Interviewer: This site on the WYL domain-containing protein mixes greasy side chains with charged ones and exposed backbone, so a binder has to cover nonpolar surface without stranding polar groups.

The target is: MDNKEIKILYTNWKGETTIRRIIPKKIVFESNEWHKEEQWCLRAHDCDKDTERTFACKDIKQWTID

The starting antibody Fv is: VH: EVQLVQSGGGLVQPGRSLRLSCTASGFTFSIFDMSWVRQAPGKGLEWVGFILIKPQGGTTEYAASVKGRFTISRDDSKSIAYLQMNSLKTEDTAVYYCTRGVLIFDYWGQGTLVTVSS VL: DVVMTQSPLSLPVTPGEPASISCRSSQSYRLNENLDLLDWYLQKPGQSPQLLIYLGSNRASGVPDRFSGSGSGTDFTLKISRVEAEDVGVYYCMQATGDYTATFGPGTKVDIK

Computed backbone of the complex, before any changes:
Amino acid sequence: MDNKEIKILYTNWKGETTIRRIIPKKIVFESNEWHKEEQWCLRAHDCDKDTERTFACKDIKQWTID
Amino acid sequence: EVQLVQSGGGLVQPGRSLRLSCTASGFTFSIFDMSWVRQAPGKGLEWVGFILIKPQGGTTEYAASVKGRFTISRDDSKSIAYLQMNSLKTEDTAVYYCTRGVLIFDYWGQGTLVTVSS
Amino acid sequence: DVVMTQSPLSLPVTPGEPASISCRSSQSYRLNENLDLLDWYLQKPGQSPQLLIYLGSNRASGVPDRFSGSGSGTDFTLKISRVEAEDVGVYYCMQATGDYTATFGPGTKVDIK
């Protein structure tokens, strides 16, 4: 996985879609405390919050901008 | 450097088939949706279809003008997107572009001319 | 089906002058109040299209700040504050939908007069 910062177009659980600055780390098929069913997830560094986050791949509307 | 390098065009008779290839480099291809856009000579741009990444189901969709005749596929291990064009018609004559994205097309291939003529 | 129009279809300019291109869509597709699914592309003579503006008003990487996009809903405008010779080409707006289908406008040819 590239360690280069990218922008994604992401829809959160409230249905709000924003441009997020991230460094992608890994794509995994997993479940967790936020979703019981296994699904494709992107583990990434969220550059705006300076923290590690997991994004549901189904909620990424566009993976790359720039 | 992001690059999309295309191949596979040419002159074919109506009713025949062609497969176009779009080879990607400089980015992790398997996490990028891909689209195809065409441009008839002297005309504007026309969206052809897309293929989503495998984590989003690998779903394809097509413009009505090509649906049922064209098939988009991808080989993530080779970083190649394909456009299989069957039952070609003279109105399919165009330069075909592969491009990265589905809502926003941020990088484009150099284009491949397909001429469908008797 | 989305119908896109652009005005004007041909725009002769003198270098250093401003230019303005209008785009209208028959339907509005918005991700939120600030993000319309409307992009602008430039196709320079003999070249592939290139992204200029995405989601209504965001400049793509490497695009000079003399280019700006504005508008919302169904009416959008691309402005070039001072046209340069390398800005010659055909400008297309493009409306995407929530199902990822896309429709381009007919294009506006910008040329030096």

How do they meet?

Designer: The VH loops gather around target K61 to I65, while VL reaches target L9, T17 and I19. Numbering is sequential along each chain. All structures and binding outcomes here are computed, not measured. Each round edits the best design so far, the parent.

Interviewer: Is VH D33F + VH P55A + VL A60F predicted to improve on the starting design?

Designer: Yes, and it becomes the parent. VH F33 lies against target K61, Q62 and W63, and VL F60 meets target I65, where neither old residue had steady contact. VH A55 keeps target W40 but gives up C57, which VH Q56 now rests against. Added aromatic surface plausibly helps, though no single edit can take credit.

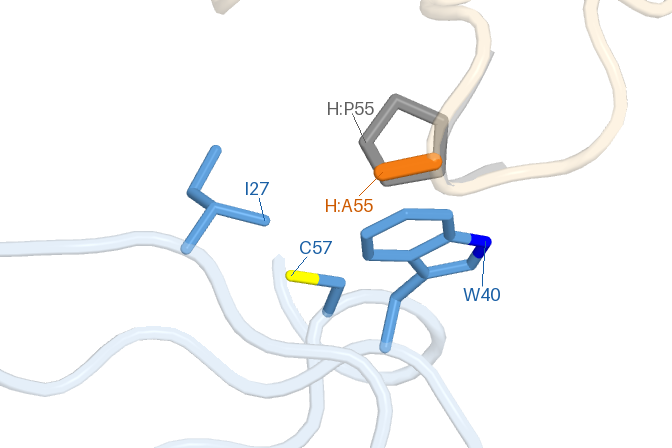
VH P55A near target I27, W40 and C57, with the old side chain gray, the new one orange and the target blue. Throughout, dashed lines are the polar contacts of just the one model drawn; the text counts only contacts that most of the models share.

Interviewer: I'm worried VH I31L + F33Y + Y107Q might wreck binding. Should I be?

Designer: Yes, binding is predicted to worsen. VH L31 adds target P24, VH Y33 adds a hydrogen bond to the target I60 backbone, and VH 107 has no steady contact either way. The contacts don't explain the loss.

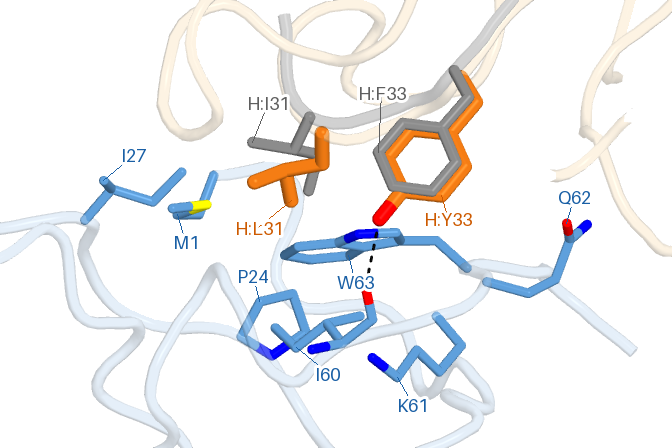
VH I31L + F33Y with target M1, P24, I27 and I60 to W63.

Interviewer: Will the target be bound less tightly after VH Q56F?

Designer: Yes, less tightly, by prediction. Glutamine hydrogen-bonds to the backbone of target C57 and I60. Phenylalanine can't be placed reliably, but its ring cannot make those bonds, which is probably the cost.

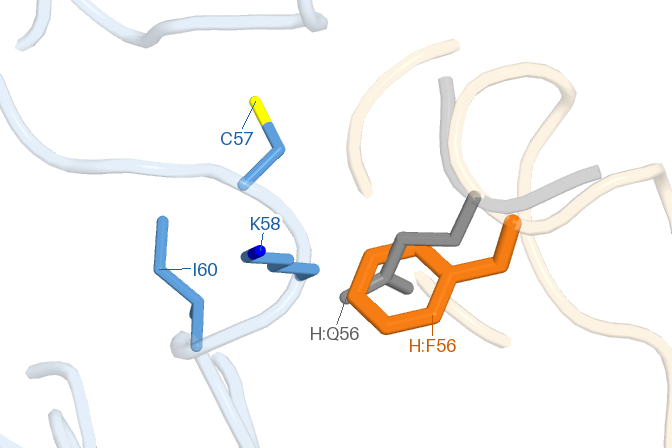
VH Q56F with target C57, K58 and I60.

Interviewer: Is VH F32Y + V102I + L103F expected to beat the parent?

Designer: No, it's a large predicted step backward. In the parent, VH F32 touches target W63, VH V102 and L103 make backbone hydrogen bonds to target Q62, and VH L103 also leans on target K61 and Q62. The variant's arrangement is uncertain, and the blame can't be divided.

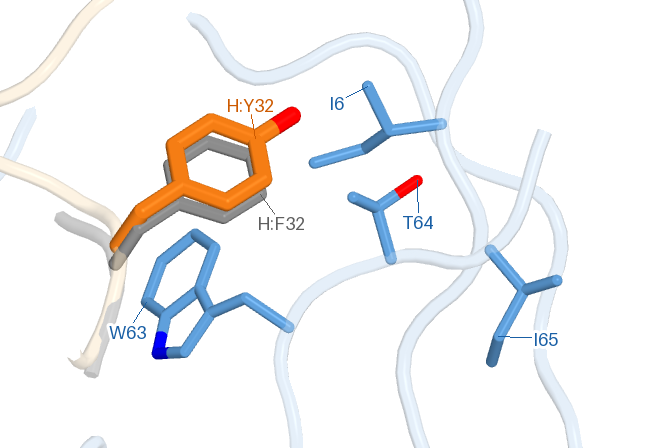
VH F32Y with target I6, W63, T64 and I65.

Interviewer: Should I worry about VH I31M?

Designer: Yes, modelled binding weakens. Isoleucine nestles among target M1, I27 and W63. Methionine has no dependable placement; perhaps a long, flexible chain suits this nonpolar patch less well.

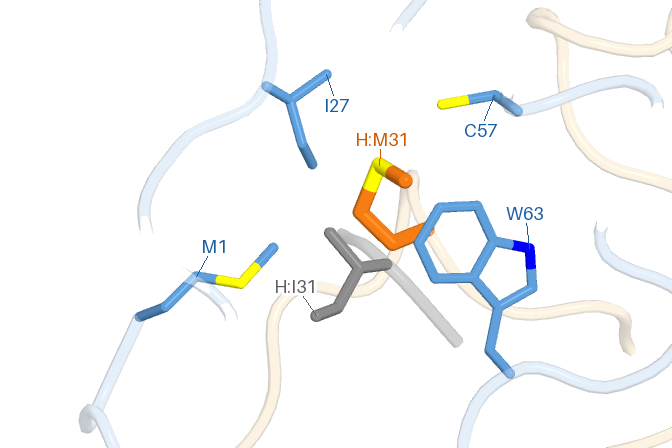
VH I31M with target M1, I27, C57 and W63.

Interviewer: Does VH F105L loosen the hold on the target?

Designer: No, it's predicted to tighten, and the edit is kept. Neither side chain steadily touches the target, but VL S61 gains a backbone hydrogen bond to target D66. The effect may be indirect, through how the VH loop settles.

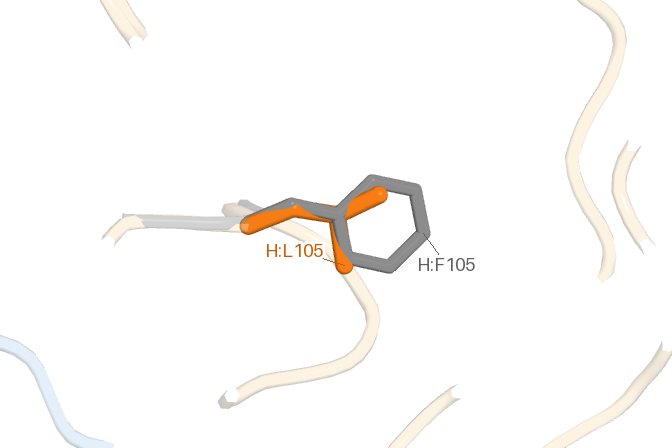
VH F105L, with no target residue close enough to be drawn.

Interviewer: Is VH I31T + F32Y + Q56N an improvement?

Designer: No, predicted binding is far worse. The parent's VH I31 and F32 together cover target M1, I27, W63 and I65, and none of the replacements is placed with confidence. Threonine offers less nonpolar surface, and asparagine may fall short of the backbone that VH Q56 reaches. VH F32Y now features in two large losses, though never alone.

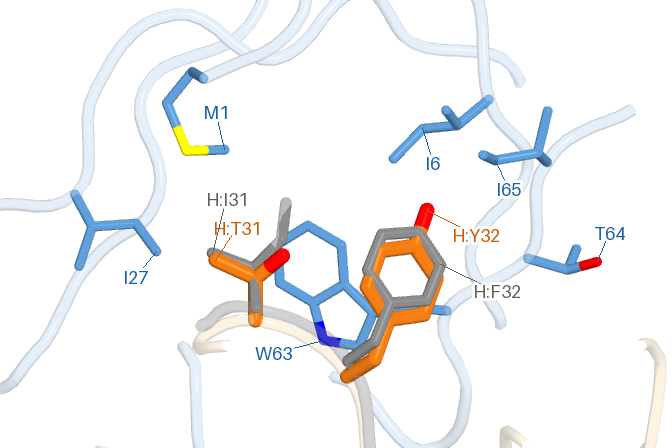
VH I31T + F32Y with target M1, I6, I27 and W63 to I65.

Interviewer: Could VH D106E damage binding?

Designer: Yes, it's predicted to weaken this parent's binding. Aspartate only grazes target T64 and I65, whereas glutamate rests on T64 and hydrogen-bonds to the I65 backbone. However, VH F32 loses target I65, which may outweigh the gain.

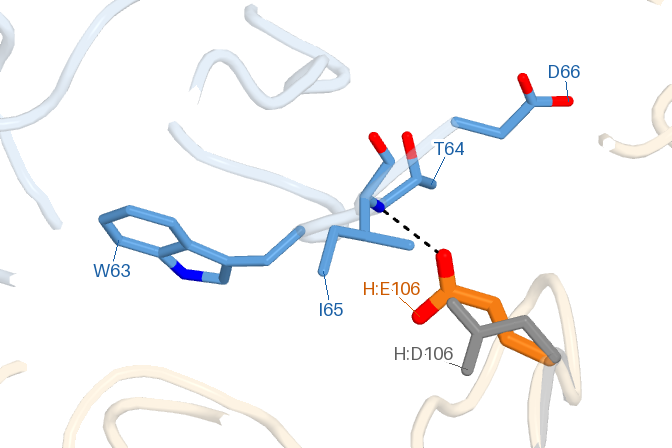
VH D106E with target W63 to D66.

Interviewer: Will binding be weaker with VH L103I + VL L35Y + VL Y54Q?

Designer: Yes, weaker in the prediction. VH I103 keeps the backbone bond to target Q62 but stops packing against K61 and Q62. VL Y35 touches target I19 as leucine did. VL Q54 loses tyrosine's packing and hydrogen bond with target D66, and VL S61 loses its bond there too. Either set of losses could matter.

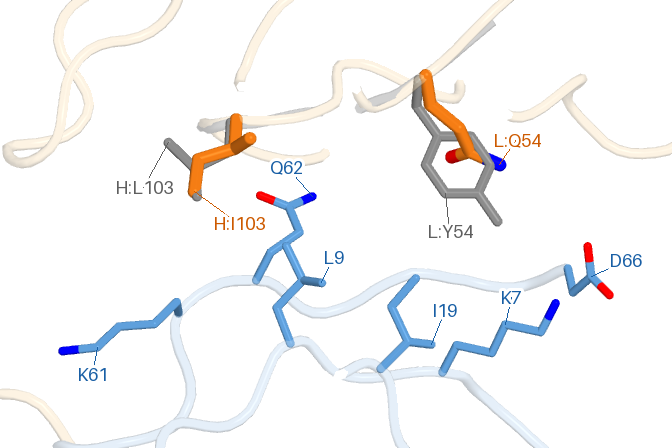
VH L103I + VL Y54Q with target K7, L9, I19, K61, Q62 and D66.

Interviewer: Does VL L35P improve on the parent?

Designer: No, it's a predicted step backward. Contact shifts from target I19 to T17, VL N32 loses its bond to the T17 backbone, and VH F32 and R100 leave target I65. Proline may reshape the loop at a cost that new contacts, including VH Y107 with target D66, don't repay.

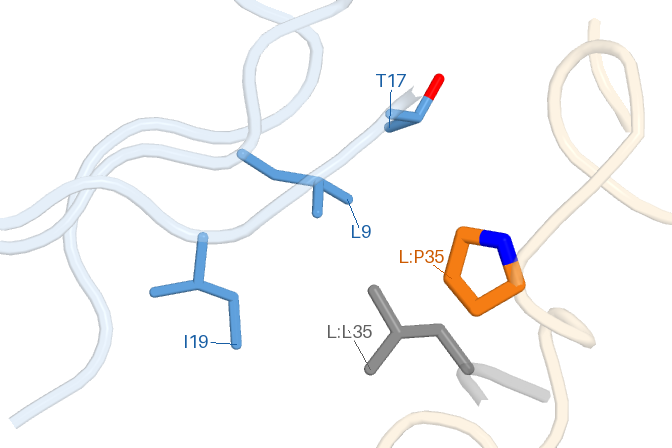
VL L35P with target L9, T17 and I19.

Interviewer: Is VH F33R cause for concern?

Designer: Yes, predicted binding falls sharply. Phenylalanine lies across target K61, Q62 and W63, while arginine's position is unresolved. Losing the ring and bringing positive charge near that lysine are both plausible costs.

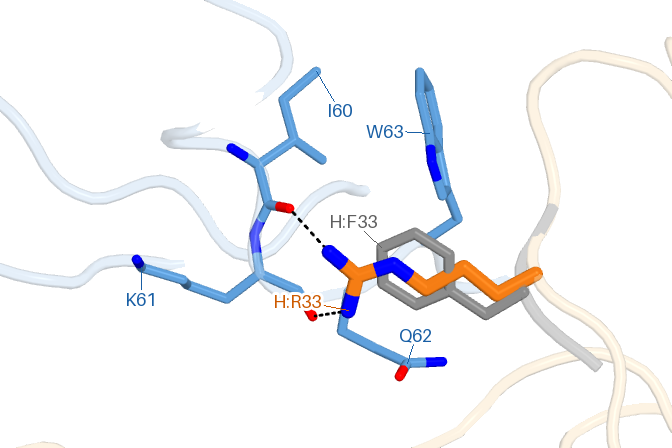
VH F33R with target I60 to W63.

Interviewer: Is the target held less tightly after VH G26H + I31V + F33H?

Designer: Yes, far less tightly, by prediction, and the new geometry is unclear. VH G26 has no steady contact to lose, but VH I31 and F33 both touch target W63. Shrinking one and making the other more polar may undermine that patch, though the edits aren't separated.

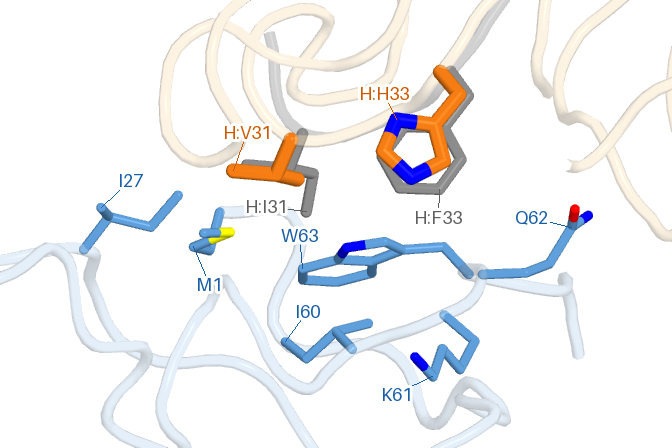
VH I31V + F33H with target M1, I27 and I60 to W63.

Interviewer: Is VH R100N predicted to be an improvement?

Designer: Yes, and it carries forward. Arginine rests against target I65, which asparagine only brushes. VH V2 and F27 now reach that isoleucine, and VH T28 gains a backbone hydrogen bond to target D2. Removing a bulky, charged group seems to admit nonpolar partners.

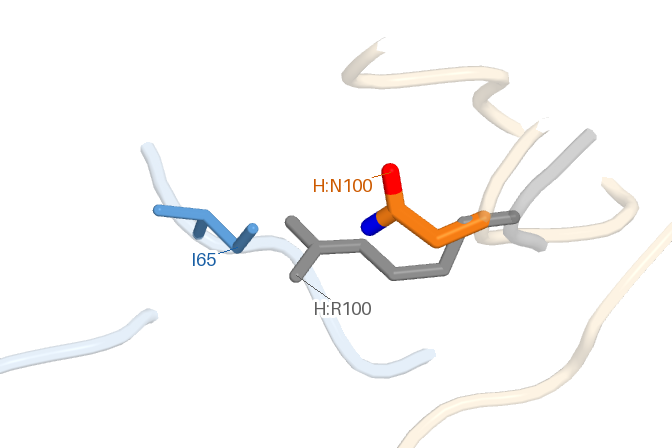
VH R100N with target I65.

Interviewer: Should I worry that VL F60R will spoil binding?

Designer: No, predicted binding is about the same, so the parent stays. Both side chains lie against target D66, with no evident reward for the opposite charge. VH F27 gains contacts while VH I31 and F32 lose some, perhaps cancelling out.

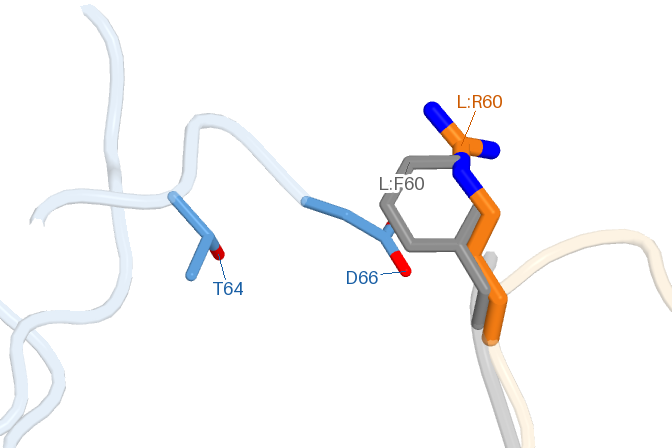
VL F60R with target T64 and D66.

Interviewer: Will the current parent bind less tightly after VH D106E?

Designer: No, it's predicted to bind far more tightly, and the edit is kept. Both residues touch target T64 and I65 and bond to the I65 backbone. Glutamate trades a hydrogen bond to T64 for one to the target D66 backbone, despite the nearby like charge. VH Q56 gains a bond to target W63 and VH Y107 to target D66, while a few contacts lapse, including VH I31 with target I27.

The parent in which this edit hurt differs only by VH R100N, so glutamate's extra reach apparently pays once that arginine is replaced.

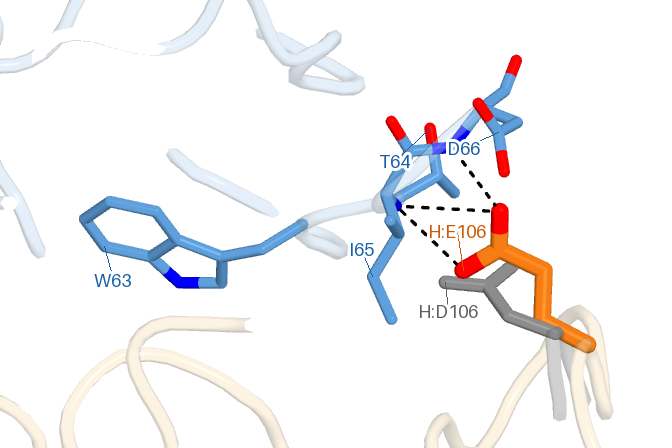
VH D106E with target W63, T64, I65 and D66.

Interviewer: Is VH I31D expected to do better than the parent?

Designer: No, it's a large predicted step backward. Aspartate keeps target W63 but loses M1 and P24. VH T28 also loses a bond to target D2, and VH F32 leaves target I6. A carboxylate probably pays heavily to shed water in such a nonpolar spot.

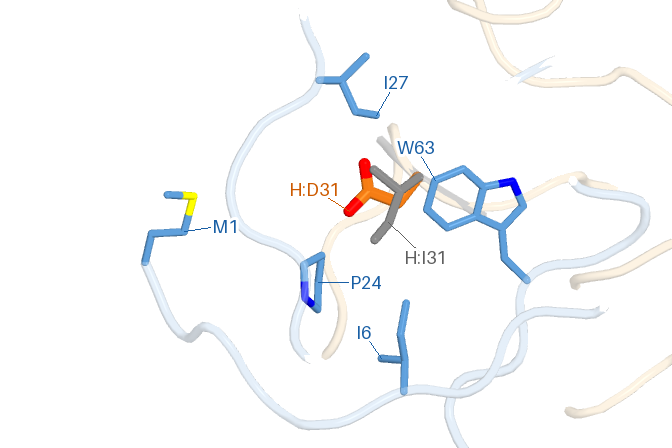
VH I31D with target M1, I6, P24, I27 and W63.

Interviewer: Which design comes out best?

Designer: The one carrying VH D33F + P55A + R100N + F105L + D106E and VL A60F. It's predicted to bind far better than the start, with a confidently modelled interface.

Its sequence is: VH: EVQLVQSGGGLVQPGRSLRLSCTASGFTFSIFFMSWVRQAPGKGLEWVGFILIKAQGGTTEYAASVKGRFTISRDDSKSIAYLQMNSLKTEDTAVYYCTNGVLILEYWGQGTLVTVSS VL: DVVMTQSPLSLPVTPGEPASISCRSSQSYRLNENLDLLDWYLQKPGQSPQLLIYLGSNRFSGVPDRFSGSGSGTDFTLKISRVEAEDVGVYYCMQATGDYTATFGPGTKVDIK

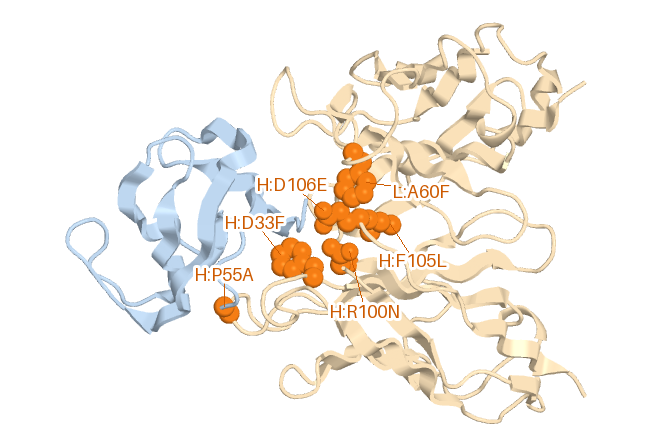
The whole final complex, with the target pale blue, the binder pale orange and side chains that differ from the start as orange spheres.

Interviewer: What does this target want from a binder?

Designer: The predictions favor nonpolar cover around target W63, from isoleucine at VH 31 and phenylalanines at VH 32 and 33, although VH 32 is never varied alone. Hydrogen bonds frame that patch: glutamine at VH 56 reaches the backbone of target C57 and I60, the VH 102 to 104 backbone holds target Q62, and VL N32 and Y100 meet the backbone of target T17 and K61.

Around target I65 and D66, they favor nonpolar neighbors and glutamate at VH 106, provided VH 100 is asparagine rather than arginine. Leucine is preferred at VH 105, while VL 60 accepts phenylalanine or arginine. They argue against aspartate or methionine at VH 31, arginine at VH 33, phenylalanine at VH 56 and proline at VL 35.